The target is a PadR-family transcription regulator (PadR N-terminal domain-containing protein) from Erysipelotrichaceae.

Target sequence: MAFQISGPMLEMCILAALDQEDSYGYKLTQSTAIPLGLSESTLYPVLRRLKKQGFLDVYDLNHDGRNRRYYAITPEGKRYYIELLAEWADLVKKISAVIQSDKDSCHVADGSA

Starting binder: SKVTKEDWEKLLEIFKKAFEKNPEKGKDLIKFVRKVAIKYAAGLIDKEEFEKALKELEKLANA

All structures and binding changes here come from computer predictions, not measurements.

## Round 1: Phe15Leu

Q: In the starting design, our first parent, the binder's Phe15 in helix 1 rests against target Ile82. What does Phe15Leu do to predicted affinity?

A: It lowers it, so the parent stays. Leucine still reaches Ile82, and binder Leu12 joins it, but binder Lys16 loses its salt bridge to target Glu83. The smaller side chain may let the helix settle differently.

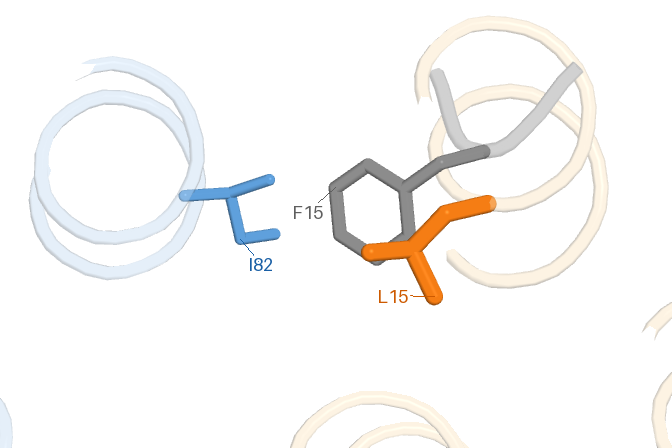
Phe15Leu beside target Ile82, with the old side chain gray, the new one orange and target residues blue. Each close-up shows one of several predicted models, with close polar atoms joined by dashes; some don't hold up in repeat predictions, and the text doesn't count them.

## Round 2: Ala41Tyr

Q: Binder Ala41, in helix 2, nestles against target Trp88, Ala89 and Val92. Is Ala41Tyr a predicted gain or loss for binding?

A: Seemingly a large loss. The variant cannot be placed reliably on the target. A spot that suits alanine's methyl group probably has no room for an aromatic ring.

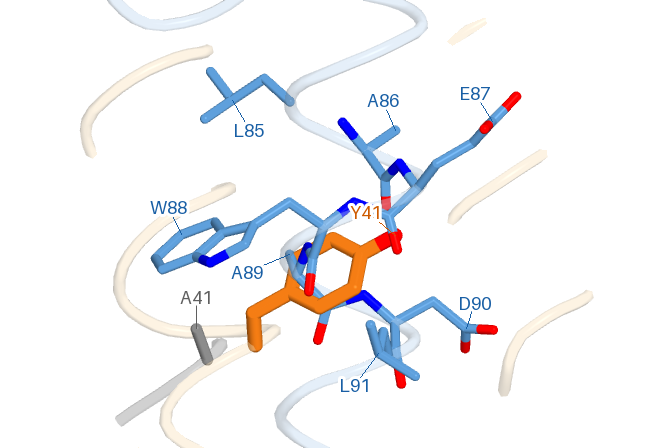
Ala41Tyr overlaid on the parent's pose, near target Leu85, Trp88 and Ala89.

## Round 3: Val3Gln/Tyr40Lys

Q: Binder Val3, in a loop, has no lasting target contact, while Tyr40 in helix 2 lies against target Ala89 and Lys93. What's the likely effect of Val3Gln/Tyr40Lys?

A: Likely a large loss in binding, with no dependable pose. Lysine would trade a ring's packing surface for positive charge near target Lys93, though the two swaps cannot be judged separately.

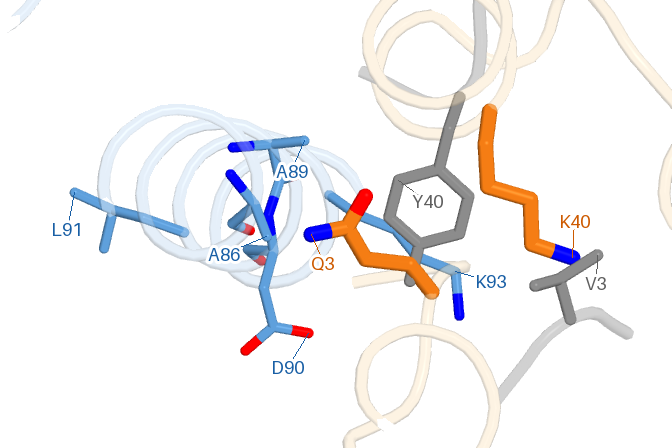
Val3Gln/Tyr40Lys overlaid on the parent's pose, near target Ala89, Asp90 and Lys93.

## Round 4: Lys27Ala/Tyr40Lys

Q: Binder Lys27, in helix 2, grazes target Asp19 and Gln20, and Tyr40 meets target Ala89 and Lys93. Is predicted binding diminished in Lys27Ala/Tyr40Lys?

A: Yes, greatly, and the pose is again uncertain. Two losses sharing Tyr40Lys cast suspicion on that swap, although it is never tested alone.

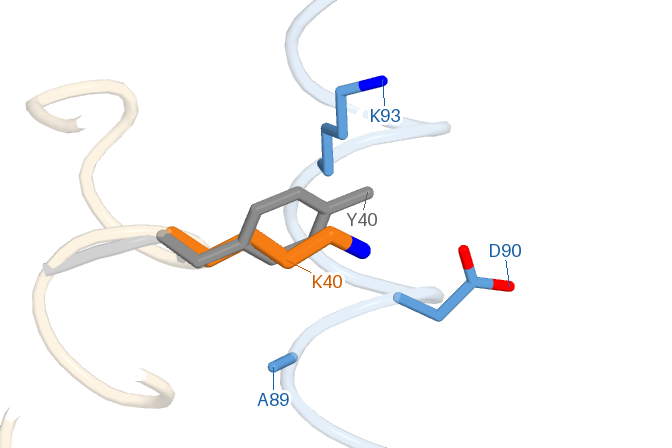
Tyr40Lys overlaid on the parent's pose, beside target Ala89, Asp90 and Lys93.

## Round 5: Ile30Tyr

Q: Binder Ile30, in helix 2, sits among target Asp19, Lys78, Tyr81 and Ile82. What does Ile30Tyr do to predicted affinity?

A: It lowers it, and no clear binding arrangement emerges. Isoleucine already has four target neighbors, so a longer, rigid ring may be hard to fit among them.

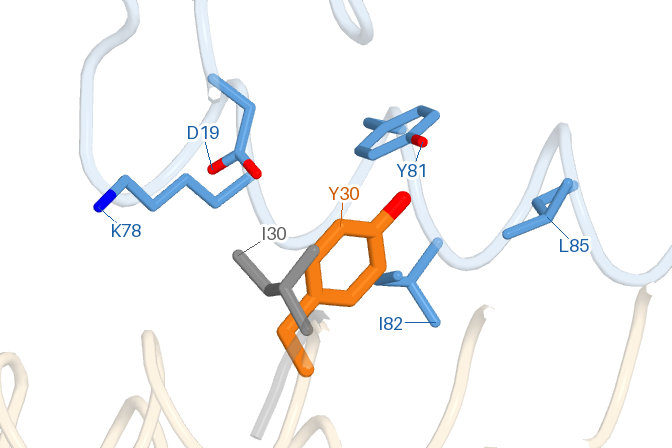
Ile30Tyr overlaid on the parent's pose, among target Asp19, Lys78, Tyr81 and Ile82.

## Round 6: Lys16Gly

Q: Binder Lys16, in helix 1, leans on target Glu83 and forms a salt bridge with it. Would you expect Lys16Gly to be a gain or a loss?

A: A predicted loss, with the binder's placement in doubt. Glycine cannot form the salt bridge and tends to loosen helices, and either could be responsible.

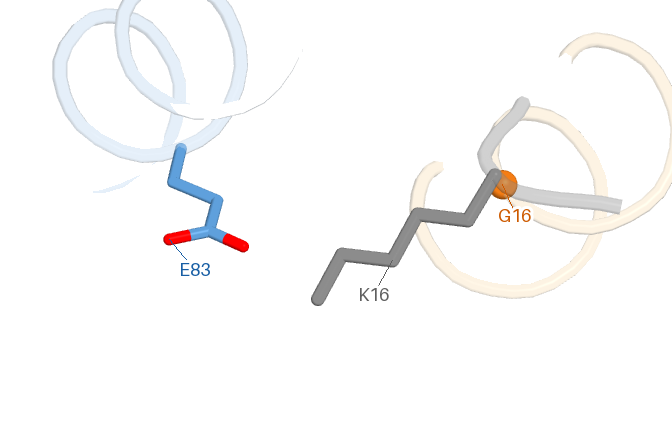
Lys16Gly beside target Glu83.

## Round 7: Ala37Met/Ala41Met

Q: In binder helix 2, Ala37 touches target Leu85, and Ala41 touches target Trp88, Ala89 and Val92. What's the likely effect of Ala37Met/Ala41Met?

A: Likely a steep fall in binding, without a trustworthy pose. Two long side chains on the same helix face may hold it away from the target, but their separate shares are unknown.

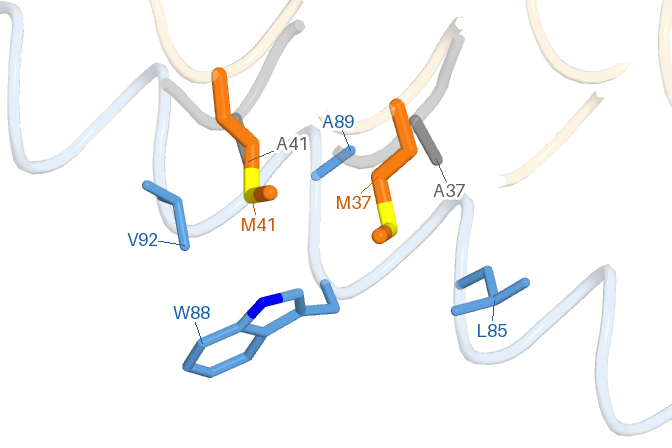
Ala37Met/Ala41Met beside target Leu85, Trp88, Ala89 and Val92.

## Round 8: Val3Trp/Ala41Ile

Q: Binder Val3 has no regular partner on the target, whereas Ala41 meets target Trp88, Ala89 and Val92. Is predicted binding diminished in Val3Trp/Ala41Ile?

A: Yes, sharply, and the model settles on no convincing complex. Crowding by the branched isoleucine would fit the earlier results at position 41, though the tryptophan may contribute.

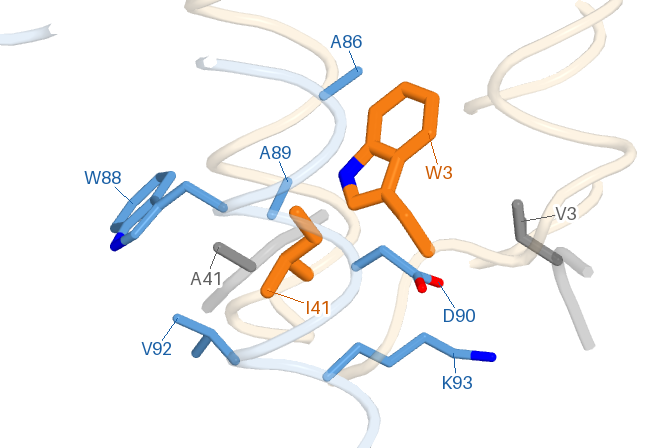
Val3Trp/Ala41Ile overlaid on the parent's pose, near target Trp88, Ala89, Val92 and Lys93.

## Round 9: Ile38Arg/Tyr40His

Q: Binder Ile38, in helix 2, brushes target Trp88, and Tyr40 rests on target Ala89 and Lys93. What does Ile38Arg/Tyr40His do to predicted affinity?

A: It lowers it greatly, leaving the pose unresolved. Both swaps add polarity beside a largely nonpolar patch of the target, so either could be costly.

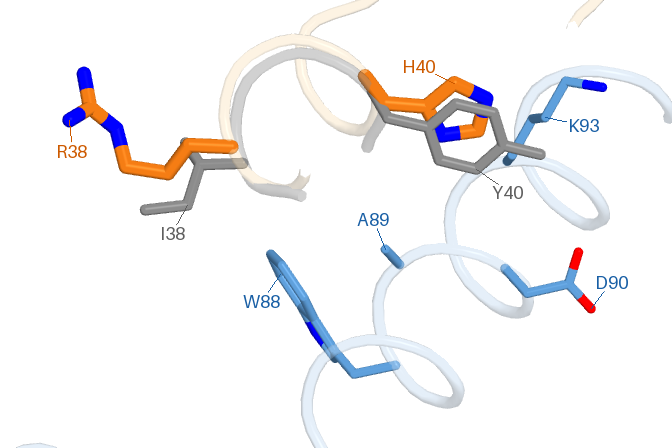
Ile38Arg/Tyr40His overlaid on the parent's pose, near target Trp88, Ala89 and Lys93.

## Round 10: Lys2Asn/Phe15His

Q: Binder Lys2, in a loop, lies near the like charge of target Lys93, and Phe15 contacts target Ile82. Is Lys2Asn/Phe15His a predicted gain or loss?

A: Seemingly a heavy loss, with no reliable placement. Removing a repulsion should help in principle, so polar histidine against Ile82 is the likelier cause, though neither swap is isolated.

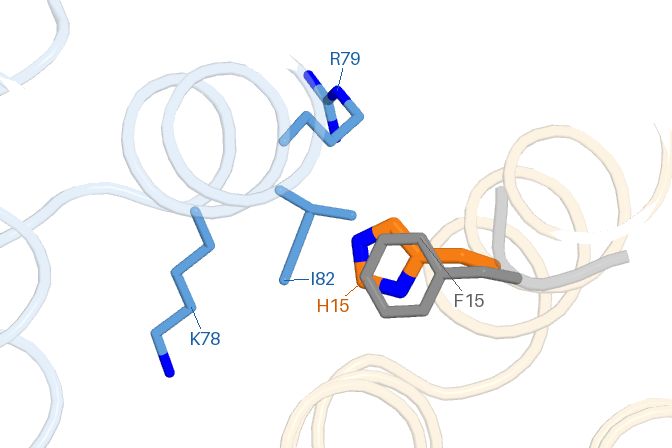
Phe15His overlaid on the parent's pose, near target Lys78, Arg79 and Ile82.

## Round 11: Ala41Leu

Q: Binder Ala41 fits against target Trp88, Ala89 and Val92. What's the likely effect of Ala41Leu?

A: Likely a large loss in binding, and the docking is uncertain. Leucine is nonpolar like these neighbors, which points to size as the problem, just as with tyrosine.

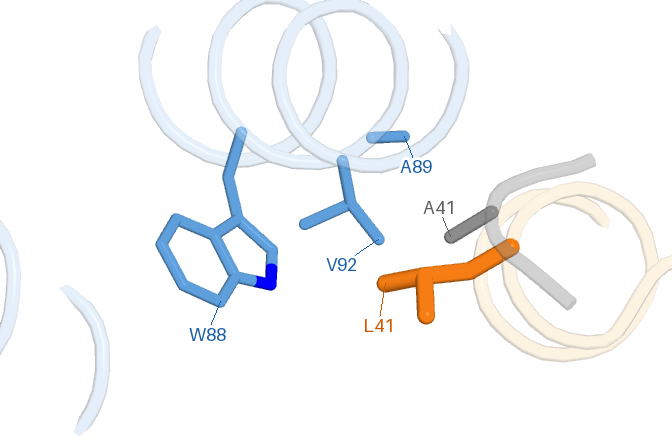
Ala41Leu beside target Trp88, Ala89 and Val92.

## Round 12: Arg34His

Q: Binder Arg34, in helix 2, lies along target Leu85. Is predicted binding diminished in Arg34His?

A: Yes, and no firm pose is found. Histidine lacks arginine's flexible carbon chain and is less favorable in a helix, either of which might matter.

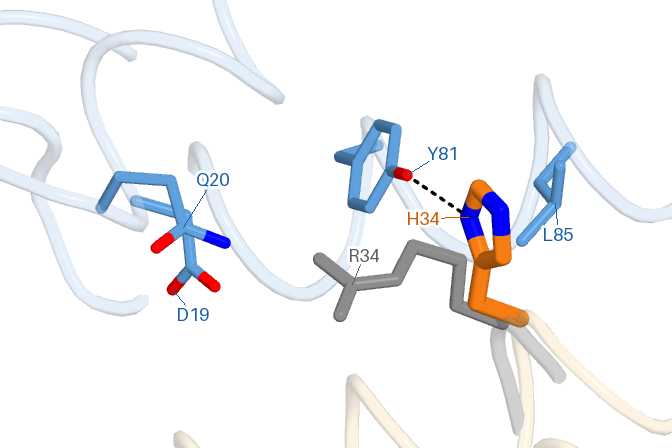
Arg34His near target Asp19, Gln20, Tyr81 and Leu85.

## Round 13: Leu29Met

Q: Binder Leu29, in helix 2, makes no consistent contact with the target. What does Leu29Met do to predicted affinity?

A: It raises it, and this variant becomes the parent. Methionine has no steady target contact either. Elsewhere, binder Lys27 now touches target Gln20 and hydrogen-bonds to its backbone, binder Tyr40 hydrogen-bonds to target Asp90, and binder Lys16 stops packing against target Glu83. The benefit seems indirect, perhaps through a shift in how the binder's helices sit.

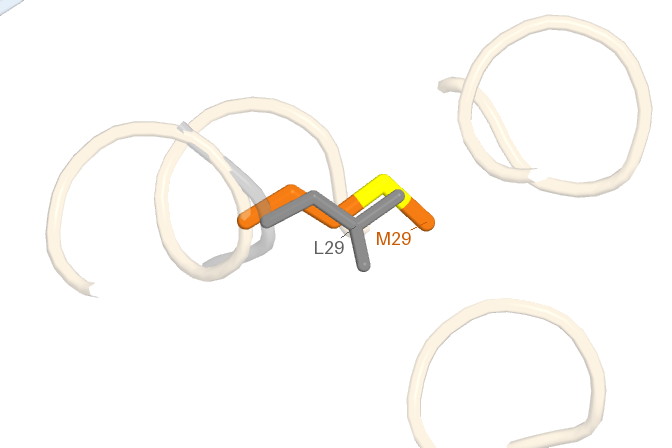
Leu29Met, with no target residue close enough to be drawn.

## Round 14: Trp8Val

Q: In the new parent, binder Trp8 in helix 1 covers target Ala86 and Ala89. Would you expect Trp8Val to be a gain or a loss?

A: A large predicted loss, with no credible pose. Two alanines offer a low, nonpolar surface that a broad ring can cover and valine probably cannot reach.

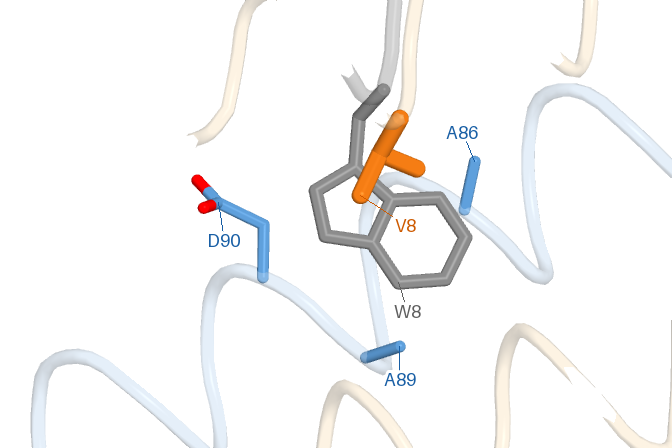
Trp8Val overlaid on the parent's pose, near target Ala86, Ala89 and Asp90.

## Round 15: Phe19Gln

Q: Binder Phe19, in helix 1, presses against target Pro75, Lys78 and Arg79. What's the likely effect of Phe19Gln?

A: Likely a gain in binding, and the swap joins Leu29Met in the parent. Glutamine still touches Pro75 and hydrogen-bonds to both its backbone and Arg79, so an amide seems to suit this polar edge better than a ring. Binder Leu12, Phe15 and Ile38 gain contacts with target Arg79, Lys78 and Trp88, respectively. Binder Lys27 and Arg34 lose their packing against target Gln20 and Leu85.

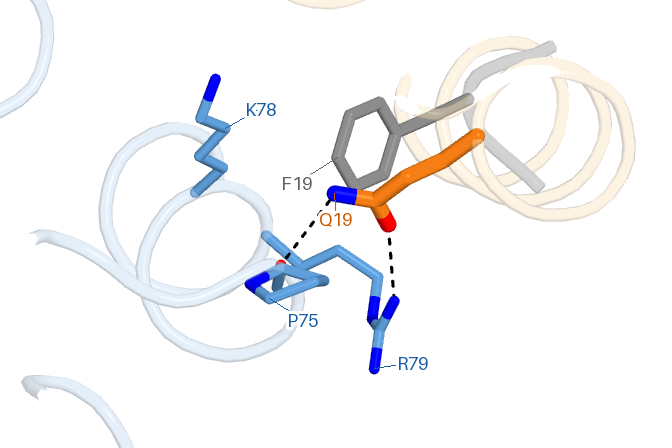
Phe19Gln beside target Pro75, Lys78 and Arg79.

## Round 16: Leu12Phe

Q: Binder Leu12, in helix 1, now fits among target Arg79, Ile82 and Glu83. Is predicted binding diminished in Leu12Phe?

A: Yes, severely, and the complex becomes ill-defined. Leucine probably fills this space already, leaving too little for a wider, stiffer side chain.

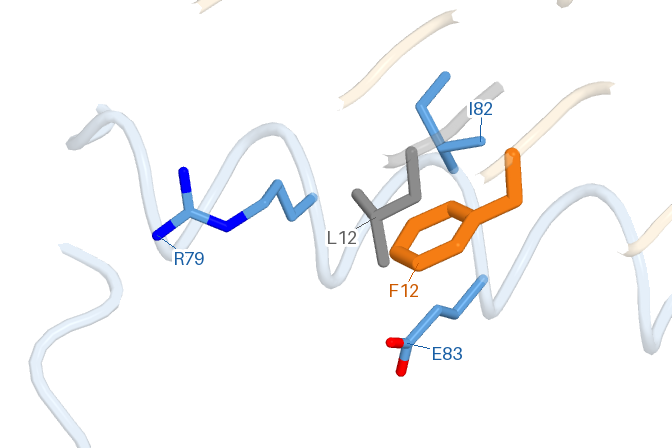
Leu12Phe beside target Arg79, Ile82 and Glu83.

## Round 17: Phe15Arg

Q: Binder Phe15 now lies against target Lys78, Arg79 and Ile82. What does Phe15Arg do to predicted affinity?

A: It lowers it greatly, and the binder's position is unclear. Arginine would bring positive charge toward two positive residues while covering Ile82 poorly. Taken with the leucine and histidine variants, this suggests a preference for a large nonpolar ring.

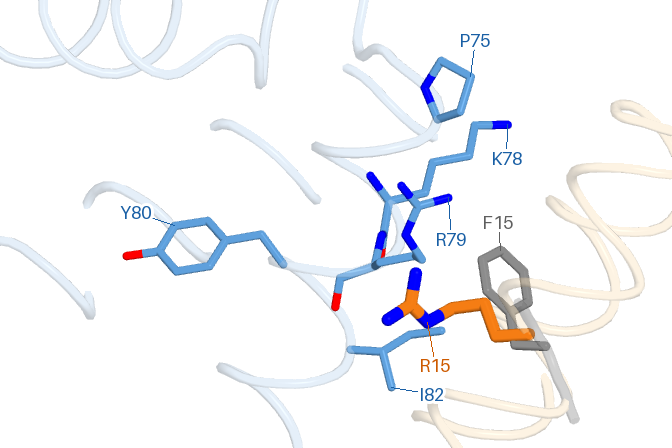
Phe15Arg overlaid on the parent's pose, near target Lys78, Arg79 and Ile82.

## Round 18: Gly26Thr/Tyr40Val

Q: Binder Gly26, in helix 2, has no stable target contact, and Tyr40 rests against target Ala89 and Lys93. Is Gly26Thr/Tyr40Val a predicted gain or loss?

A: Seemingly a gain, and both swaps enter the parent. Thr26 just grazes target Lys78, while Val40 keeps the Ala89 contact and gives up Lys93. These modest changes do not explain the gain, and neither swap can claim it alone. Position 40 can evidently do without a ring, so the earlier lysine and histidine may have been too polar.

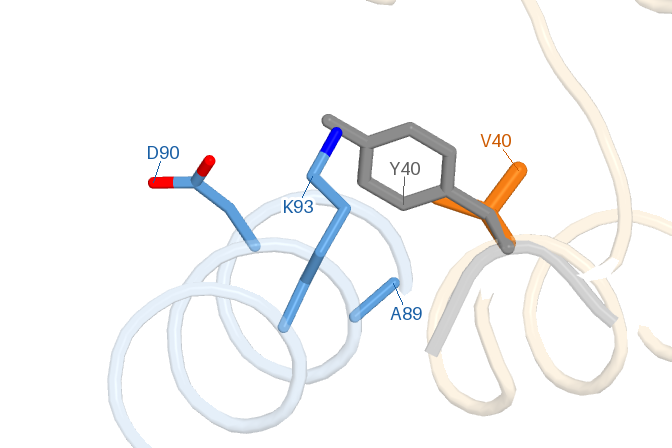
Tyr40Val near target Ala89, Asp90 and Lys93.

## Round 19: Ala37Phe

Q: Binder Ala37 sits against target Leu85. What's the likely effect of Ala37Phe?

A: Likely a loss in binding, so the parent stays. The ring reaches target Leu85, Trp88 and Ala89, and the binder gains contacts near its N-terminus, including a salt bridge from Lys5 to target Glu87. However, binder Lys27 loses its hydrogen bond to target Gln20, and binder Ile30 and Val33 leave target Tyr81 and Ile82. The added bulk may lever the early part of helix 2 away.

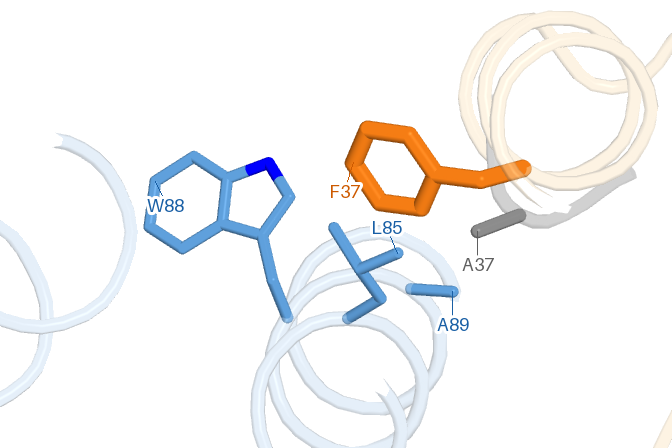
Ala37Phe beside target Leu85, Trp88 and Ala89.

## The final design

The best design carries Phe19Gln/Gly26Thr/Leu29Met/Tyr40Val. It is predicted to bind far better than the start, with a confidently modelled interface.

Final binder: SKVTKEDWEKLLEIFKKAQEKNPEKTKDMIKFVRKVAIKVAAGLIDKEEFEKALKELEKLANA

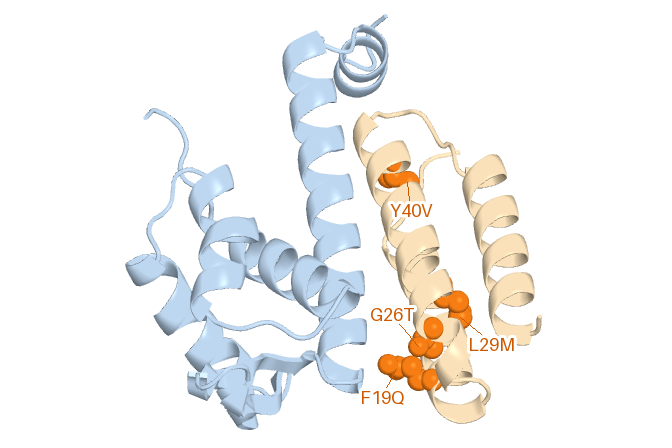
The final complex, with the target pale blue, the binder pale orange and side chains that differ from the start as orange spheres.

## What this target wants

The predictions favor two binder helices laid along the target's helical surface from Pro75 to Val92, with nonpolar side chains matched in size to the available space. On binder helix 1, that means broad Trp8 over target Ala86, with Leu12 and aromatic Phe15 around target Ile82. On helix 2, Ile30 meets target Tyr81, Val33 meets target Ile82, and Ile38 meets target Trp88. Small alanines at binder positions 37 and 41 appear to let this helix approach target Leu85, Trp88, Ala89 and Val92 closely.

At the edges, the predictions favor hydrogen bonding, from binder Gln19 to target Pro75 and Arg79, and from binder Lys27 to the backbone of target Gln20. They also favor Met29, apparently indirectly, and Thr26 with Val40 as a pair.

They disfavor added bulk at binder positions 12, 30, 37 and especially 41, smaller side chains at 8 and 15, glycine at 16 and histidine at 34. Positive charge also looks unfavorable at position 15 and, less certainly, at 40, both of which face positively charged target residues.